User: A glutamate juts from a helix of my target, beside a patch of leucines. The target is a bacterial plasmid stabilization system protein, and the binder is a nanobody.

Target: MKIEYHPAIEDELRQIIKYYKESSAGLGTEFLNEFERQVLKIADNPRRWVAVKGTIRRSLMRRFPYVIYFRLVNDETLRVTVVKHQRRHPKKGVNRR

Starting nanobody: EVQLVESGGGLVQPGGSLTLSCAASGFILSLRPRAWYRQAPGKKRELVAGIDSDGDTKYMDSVKGRFTISRDNAKNSVYLQMNSLRAEDTAVYYCARSNRLSDDLSDVDHWGQGTLVTVSS

Folding the sequences together gives this model.
């Protein structure tokens, strides 16, 4: 499974990492590790998560209150479109492809 | 899976130049520090140059002014421009992704396979 990222993901992750670094020196790195782990889990069986809007699917991270939105571009390619706090910014990134 | 692939090593004369490249496959390499390490025969692997997620660079003292690390986030690649090469720069150079830029090798979570640079007359 090939993994693609919407261009906005880097900035979203950078902001999240900065937030957690202010809380604890190692917490930003822990967030990135969990994000990468979750994306690999999604890529292993992406249809395990039900579609929530059109072809967009949603996966909750376990250790952090963040949600990853993604879609299957085709049977070989997964595209991550949004990473955001599960209770904040409900409209953020909803129209991303 | 994150993979790091180095290229650009070879044989060069003292005073010469080489550009090392490190292409990455995977999805978060621009958000973690990237670095070049080197290991000469019989010596410890040492940090040569690094660039963090904010673009701040770090160099070992013996390469400052001669080597320049850079990155291209669109290609998930980092480069090491090596100028004014000396015999003591002969080593295997490794591309790395790390949690922080340090001489503590346990901070590196992915290593490339290495590319040999030989500086010899």
């Amino acid at each position: 499974m090939k993994i693609e990222y919407h261009p906005a993901i880097e900035d979203e992750l950078r902001q999240i990492i900065k937030y957690y670094k202010e809380s604890s020196a190692g917490l930003g790195t822990e967030f990135l590790n969990e994000f990468e782990r979750q994306v690999l889990k999604i890529a292993d069986n992406p249809r395990r998560w039900v579609a929530v809007k059109g072809t967009i699917r949603r996966s909750l991270m376990r250790r952090f209150p963040y949600v990853i939105y993604f879609r299957l571009v085709n049977d070989e390619t997964l595209r991550v479109t949004v990473v955001k706090h599960q209770r904040r910014h409900p409209k953020k990134g909803v129209n991303r492809r | 899976e994150v993979q790091l692939v180095e290229s650009g090593g070879g044989l060069v004369q003292p005073g010469g130049s080489l550009t090392l490249s490190c292409a990455a496959s995977g999805f978060i390499l621009s958000l973690r520090p990237r670095a070049w390490y080197r290991q000469a025969p019989g010596k410890k692997r040492e940090l040569v140059a690094g660039i963090d997620s904010d673009g701040d660079t770090k160099y070992m003292d013996s390469v400052k002014g001669r080597f320049t690390i850079s990155r291209d986030n669109a290609k998930n690649s980092v480069y090491l421009q090596m100028n004014s090469l000396r015999a003591e720069d002969t080593a295997v150079y490794y591309c790395a992704r790390s949690n922080r830029l340090s001489d503590d090798l346990s901070d590196v979570d992915h290593w490339g396979q290495g590319t040999l640079v030989t500086v010899s007359s």

How do they meet?

Reply: That glutamate, target Glu36, forms salt bridges with binder Arg32 in CDR1 and Arg97 in CDR3, while binder Leu31 lies against the leucine patch. Numbering is sequential along each chain, not an antibody scheme. All structures and effects of edits here are computed predictions, not measurements. Each variant is compared with the parent sequence, the best design up to that point.

User: What does Leu31Asp/Ser53Glu do?

Reply: It ranks lower. Binder Leu31 rests against target Glu10, Leu13, Arg14, Ile17 and Leu32, while Ser53 in CDR2 grazes target Arg14 and Lys21. The variant has no reliable placement. Burying a carboxylate among leucines is probably costly, though the edits are not separated.

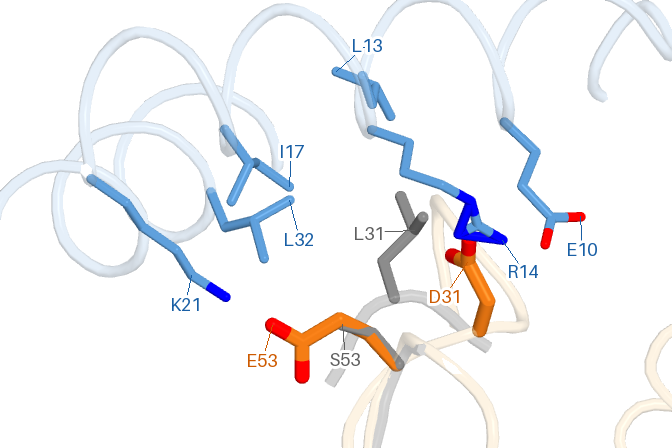
Leu31Asp/Ser53Glu laid onto the parent pose near target Leu13, Arg14 and Lys21, with old side chains gray, new ones orange and target residues blue. Only one of the repeated predictions is pictured each time, with dashes for its possible hydrogen bonds; the text follows the consensus of the predictions, so the two can differ.

User: And Arg32Glu/Arg97Asn?

Reply: This is a far poorer predicted binder. Both arginines that pair with target Glu36 are gone, and no dependable pose emerges. An acid at binder position 32 may also turn attraction into repulsion.

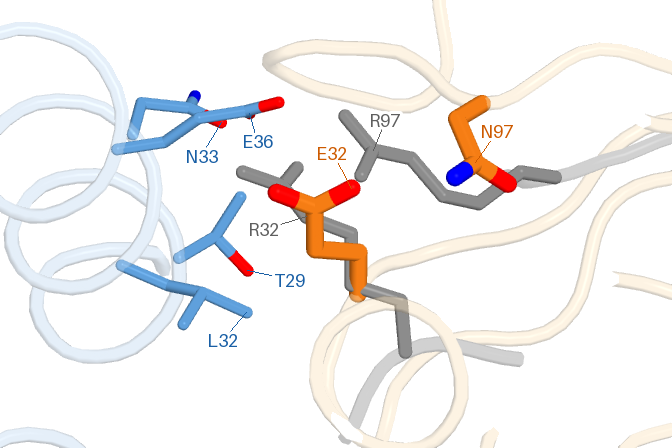
Arg32Glu/Arg97Asn with target Leu32, Asn33 and Glu36.

User: How about Leu31Val/Arg32Phe?

Reply: The variant ranks lower, and its pose is uncertain. Valine has less reach into the leucine patch, and phenylalanine cannot reproduce the arginine's polar bonds to target Asn33 and Glu36. Either loss could be responsible.

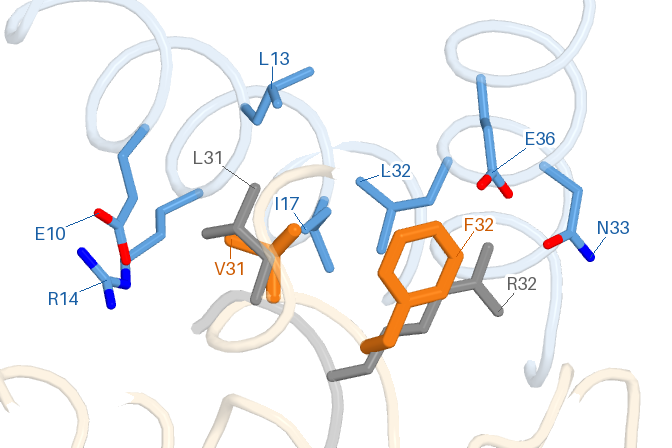
Leu31Val/Arg32Phe with target Leu13, Leu32, Asn33 and Glu36.

User: What happens with Arg32Gln/Ser53Leu?

Reply: It is a poorer predicted binder, with no trustworthy placement. Glutamine can form hydrogen bonds but lacks the charge for a salt bridge to target Glu36. Leucine adds bulk at a polar rim, which may also count against it.

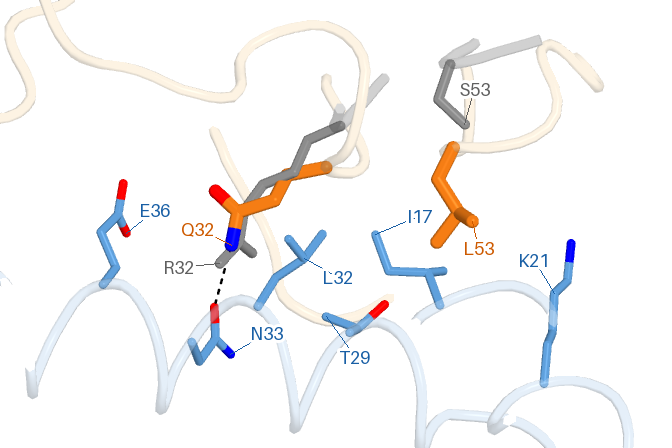
Arg32Gln/Ser53Leu with target Lys21, Asn33 and Glu36.

User: And Ser30Asp/Arg97Asn?

Reply: That pair ranks lower. Binder Ser30 in CDR1 hydrogen-bonds to target Glu10, so aspartate would set one acid against another, while Asn97 gives up the salt bridge to target Glu36. Without a clear pose, both explanations remain inferences.

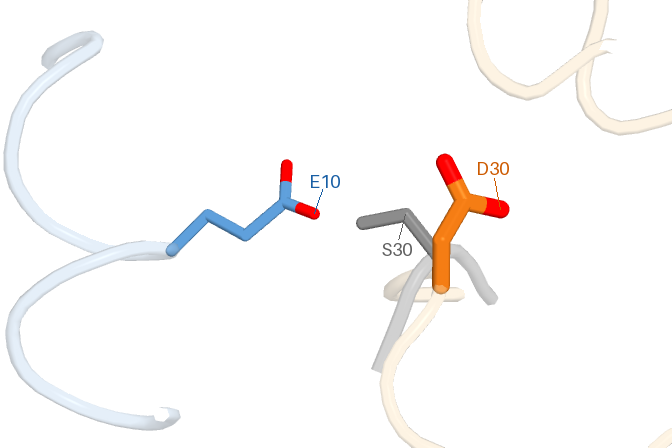
Ser30Asp with target Glu10.

User: What about Leu31Thr alone?

Reply: It makes a poorer predicted binder, and the pose becomes uncertain. Threonine is shorter and more polar than leucine, so it probably covers target Leu13 and Leu32 less well. Here the loss can be assigned to binder position 31 itself.

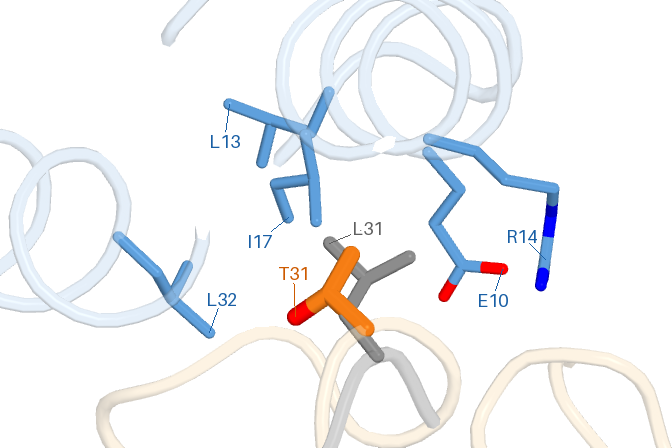
Leu31Thr with target Leu13, Ile17 and Leu32.

User: How does Arg34Thr/Asn99Leu fare?

Reply: It ranks far higher and becomes the parent sequence. Binder position 34 in CDR1 has no consistent target contact before or after. In CDR3, Asn99 rests on target Thr29, which Leu99 only brushes. Elsewhere, binder Ser30 gains a backbone hydrogen bond to target Arg14, and the binder's framework Arg71 comes close to that same positive residue. The edited residues' contacts do not explain the gain, and neither edit can take sole credit.

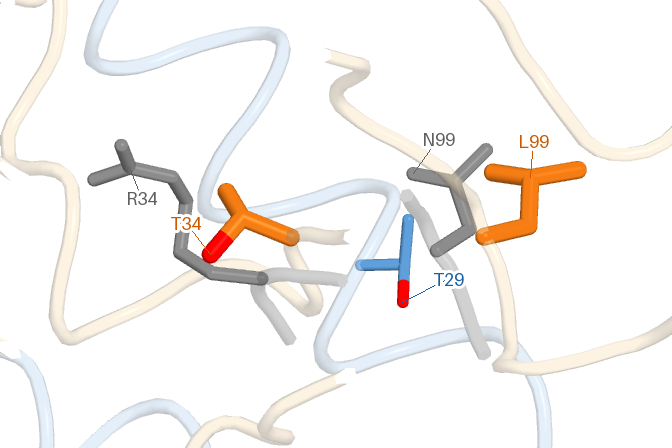
Arg34Thr/Asn99Leu with target Thr29.

User: What does Arg32Tyr do?

Reply: The result is a better predicted binder, so Tyr32 is carried forward. It stays against target Leu32, gives up the hydrogen bond to target Asn33, and replaces the salt bridge to target Glu36 with a hydrogen bond. Binder Ile28 also gains contact with target Ile9. A ring tipped with a hydroxyl plausibly suits this boundary between a leucine and an acid, especially as binder Arg97 still supplies a countercharge.

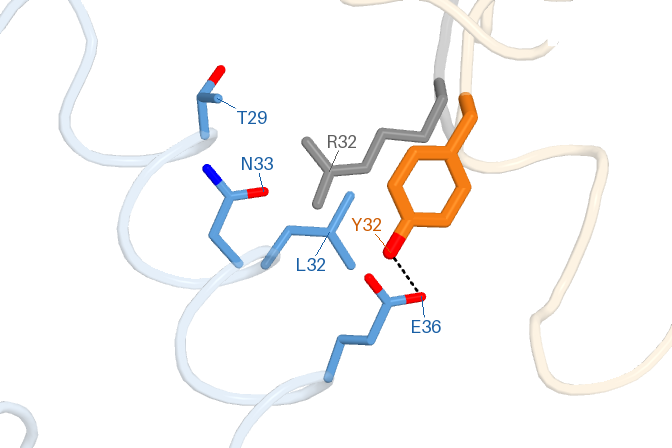
Arg32Tyr with target Leu32, Asn33 and Glu36.

User: And Tyr32Arg/Leu99Asn?

Reply: It ranks lower. Binder Arg32 recovers its bonds to target Asn33 and Glu36, while position 99 makes no lasting contact either way. This agrees with the preference for tyrosine: restoring a salt bridge need not improve a design.

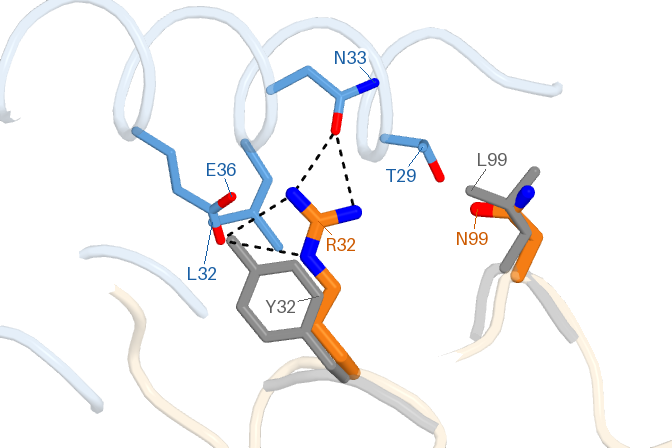
Tyr32Arg/Leu99Asn with target Thr29, Asn33 and Glu36.

User: What about Tyr32Asn/Arg97Gln?

Reply: This variant ranks far lower and cannot be placed reliably. It removes both the ring lying on target Leu32 and the charge paired with target Glu36. Smaller, neutral amides probably replace neither.

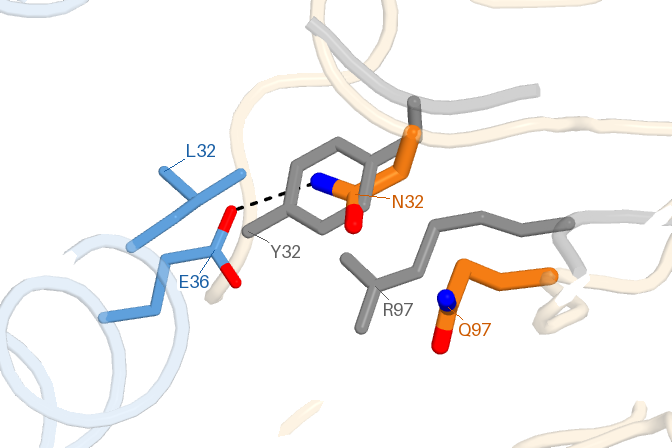
Tyr32Asn/Arg97Gln with target Leu32 and Glu36.

User: How does Phe27Lys, in CDR1, turn out?

Reply: It is a much poorer predicted binder, without a settled pose. Binder Phe27 only skims target Tyr5 and Glu36, so direct contacts hardly explain so large a drop. The ring may instead support the shape of CDR1.

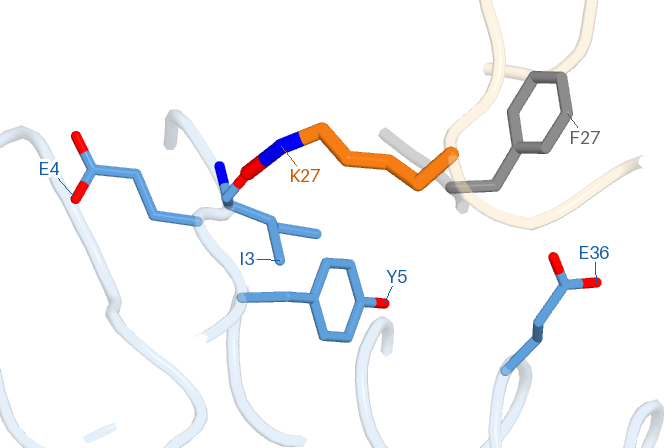
Phe27Lys with target Ile3, Tyr5 and Glu36.

User: And Tyr32Arg/Ser106Asp?

Reply: It ranks lower than the parent sequence. Binder Arg32 again bonds to target Asn33 and Glu36, and position 106 in CDR3 has no persistent contact as serine or aspartate. Losing tyrosine is the likely cause, given the earlier single edit there.

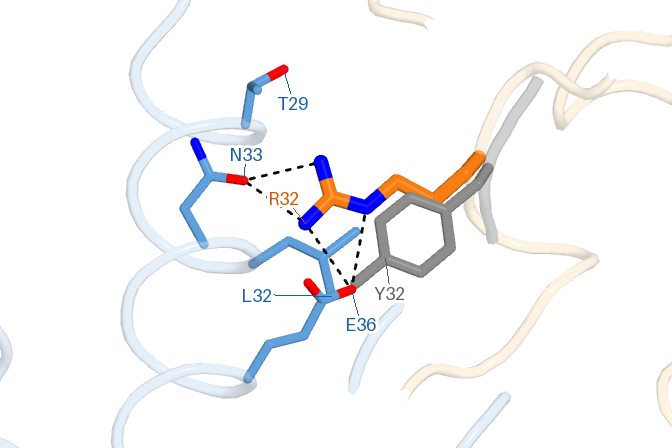
Tyr32Arg with target Leu32, Asn33 and Glu36.

User: What comes of Phe27Tyr/Leu31Tyr?

Reply: A far poorer predicted binder, whose pose is unresolved. Binder Leu31 fits among target Glu10, Leu13, Arg14 and Leu32, where tyrosine may be too large. The hydroxyl added at binder position 27 could contribute as well.

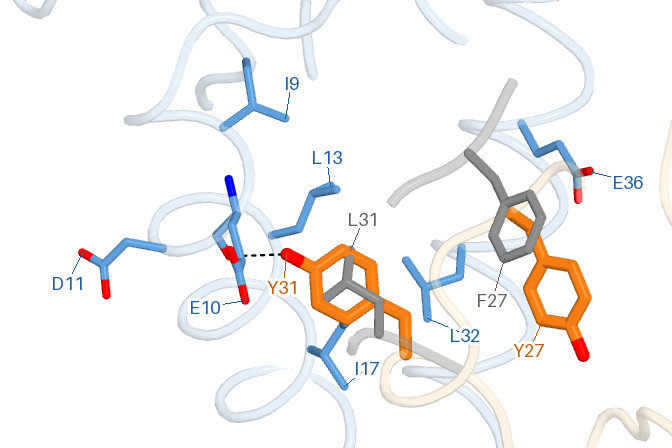
Phe27Tyr/Leu31Tyr with target Glu10, Leu13, Leu32 and Glu36.

User: How about Ser30Ile/Asp107Ser?

Reply: It ranks far lower, and the nanobody docks differently. Binder Ser30 hydrogen-bonds to target Glu10 and, through the backbone, Arg14, whereas Ile30 lies against target Leu32, Phe35 and Glu36. Position 107 in CDR3 has no stable contact in either form. Losing the serine hydroxyl may release the loop from its original position.

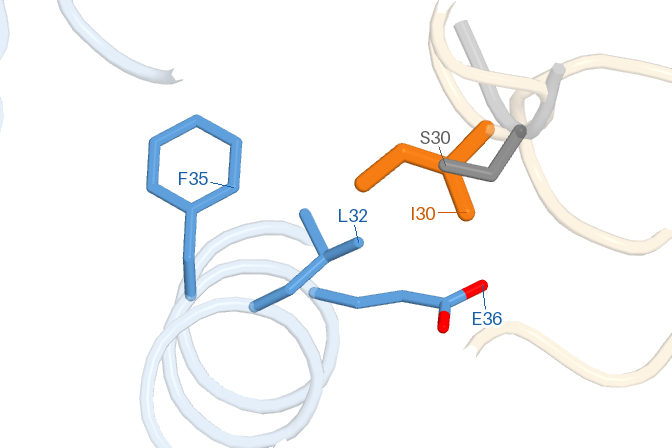
Ser30Ile with target Leu32, Phe35 and Glu36, the old binder laid onto the new pose.

User: What does Gly26Ile, in CDR1, do?

Reply: The variant ranks far lower. Glycine makes only glancing contact with target Ile3 and Tyr5. Isoleucine presses against target Ile3, Glu36, Val39 and Leu40 and adds a backbone hydrogen bond to Tyr5. Binder Phe27 settles onto target Glu36, while binder Ile28 loses target Ile9. These contacts do not readily explain the drop, and added packing is evidently no guarantee.

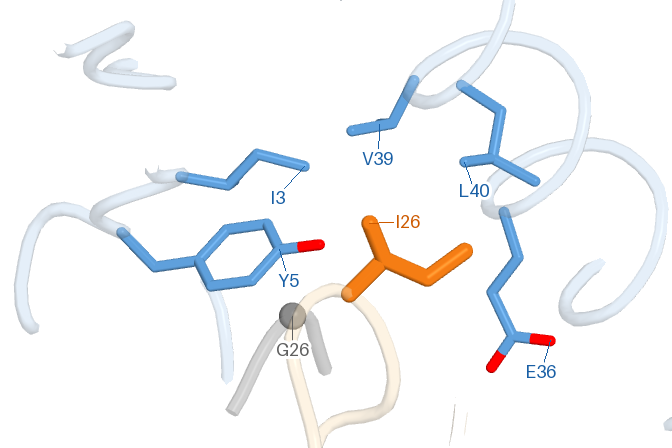
Gly26Ile with target Ile3, Tyr5, Val39 and Leu40.

User: And Gly26Arg/Pro33Lys?

Reply: This is a better predicted binder, and both edits join the parent sequence. Binder Arg26 lies along target Ile3 and Leu40, hydrogen-bonds to the backbone of target Met1, and makes a backbone hydrogen bond to target Tyr5. Its long stem and polar tip seem suited to a hydrophobic patch with exposed backbone beyond it. Binder position 33 has no regular target contact before or after, but replacing proline could alter CDR1, so the credit cannot be divided.

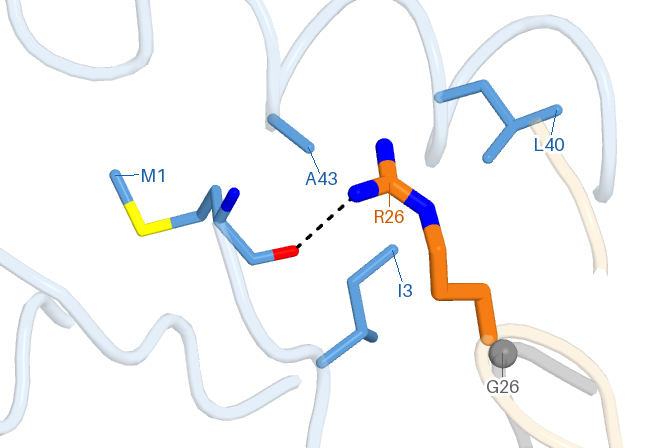
Gly26Arg with target Met1, Ile3 and Leu40.

User: What happens with Ile28Val/Leu31Asn?

Reply: It ranks much lower, with no dependable pose. Binder Ile28 now rests on target Tyr5 and Glu10, and valine shortens that side chain. Asn31 would bring a polar amide to the leucine patch, probably sharing threonine's drawback there.

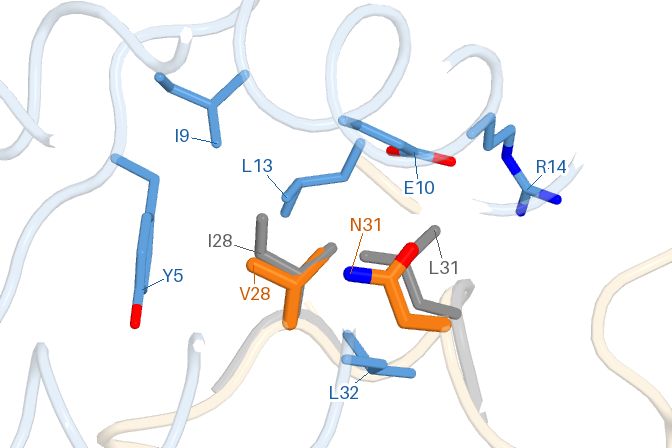
Ile28Val/Leu31Asn laid onto the parent pose near target Tyr5, Glu10, Leu13 and Leu32.

User: How does Ser30Pro/Arg97Leu fare?

Reply: It is a far poorer predicted binder. Binder Pro30 keeps the backbone bond to target Arg14 but merely leans on Glu10, and binder Leu97 loses hold of target Glu36. The pose shifts: binder Ile28 and Tyr32 gain contacts around target Glu36, while binder Arg26 loses target Met1, Ile3 and Tyr5. The lost polar bonds may be what keeps CDR1 aligned.

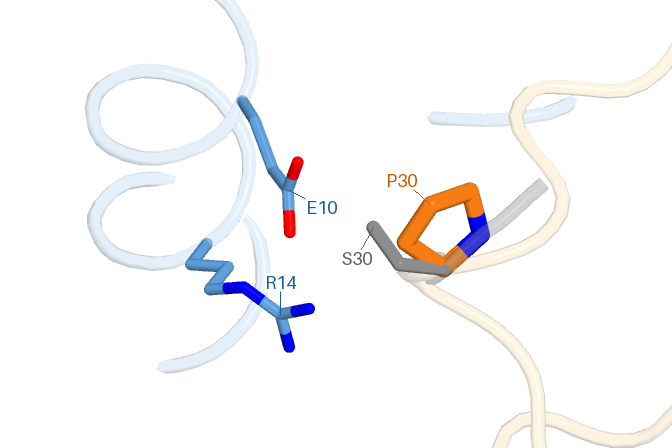
Ser30Pro with target Glu10 and Arg14.

User: What about Arg26Ile?

Reply: It ranks far lower. Isoleucine retains contact with target Ile3 and Leu40 and the backbone bond to Tyr5, but loses the bond to Met1. Farther off, binder Leu31 loses target Glu10, and binder Ser53 loses a backbone hydrogen bond to target Arg14. With Lys33 unchanged, this isolates arginine's advantage over isoleucine, perhaps from its polar tip or its unbranched stem.

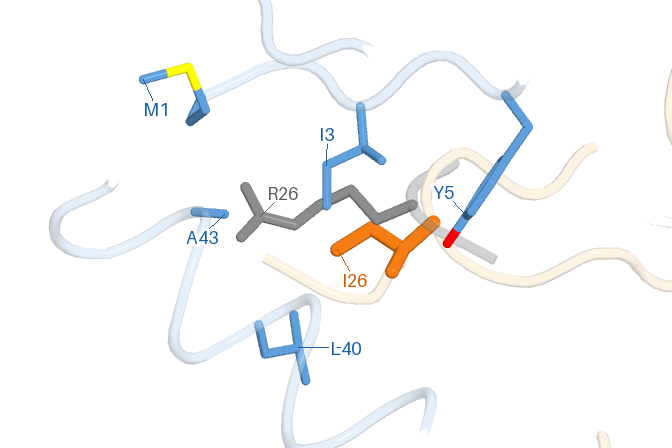
Arg26Ile with target Met1, Ile3, Tyr5 and Leu40.

User: Which design comes out best overall?

Reply: The one carrying Gly26Arg/Arg32Tyr/Pro33Lys/Arg34Thr/Asn99Leu. It ranks far higher than the starting nanobody, and its interface is predicted with confidence.

Final nanobody: EVQLVESGGGLVQPGGSLTLSCAASRFILSLYKTAWYRQAPGKKRELVAGIDSDGDTKYMDSVKGRFTISRDNAKNSVYLQMNSLRAEDTAVYYCARSLRLSDDLSDVDHWGQGTLVTVSS

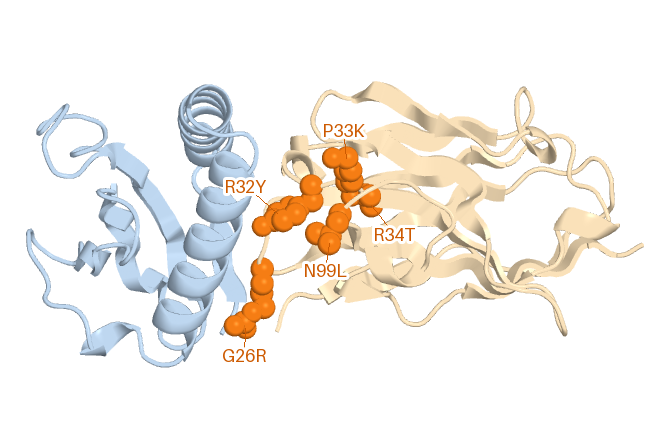
The whole final complex, with the target pale blue, the binder pale orange and side chains that differ from the start as orange spheres.

User: What does this target want from a binder?

Reply: The predictions favor an interface carried mainly by CDR1. At its center, binder Leu31 supplies a medium-sized hydrophobic side chain for target Leu13 and Leu32. Beside it, binder Ser30 offers a small hydrogen-bond donor to target Glu10, and binder Ile28 covers target Tyr5 and Glu10. Target Glu36 is best served by a hydrogen bond from binder Tyr32 and a positive charge from Arg97, with framework Val2 alongside. At binder position 26, long, polar-tipped arginine crosses target Ile3 and Leu40 to reach the Met1 backbone.

They also favor keeping binder Phe27 and the Thr34/Leu99 pair, although direct contacts do not explain why. They disfavor isoleucine at binder position 26, lysine at 27 and small polar residues at 31. On the less certain evidence of paired edits, they also argue against a bulky ring at 31, acids facing the target's glutamates, and replacing binder Ser30 or Arg97.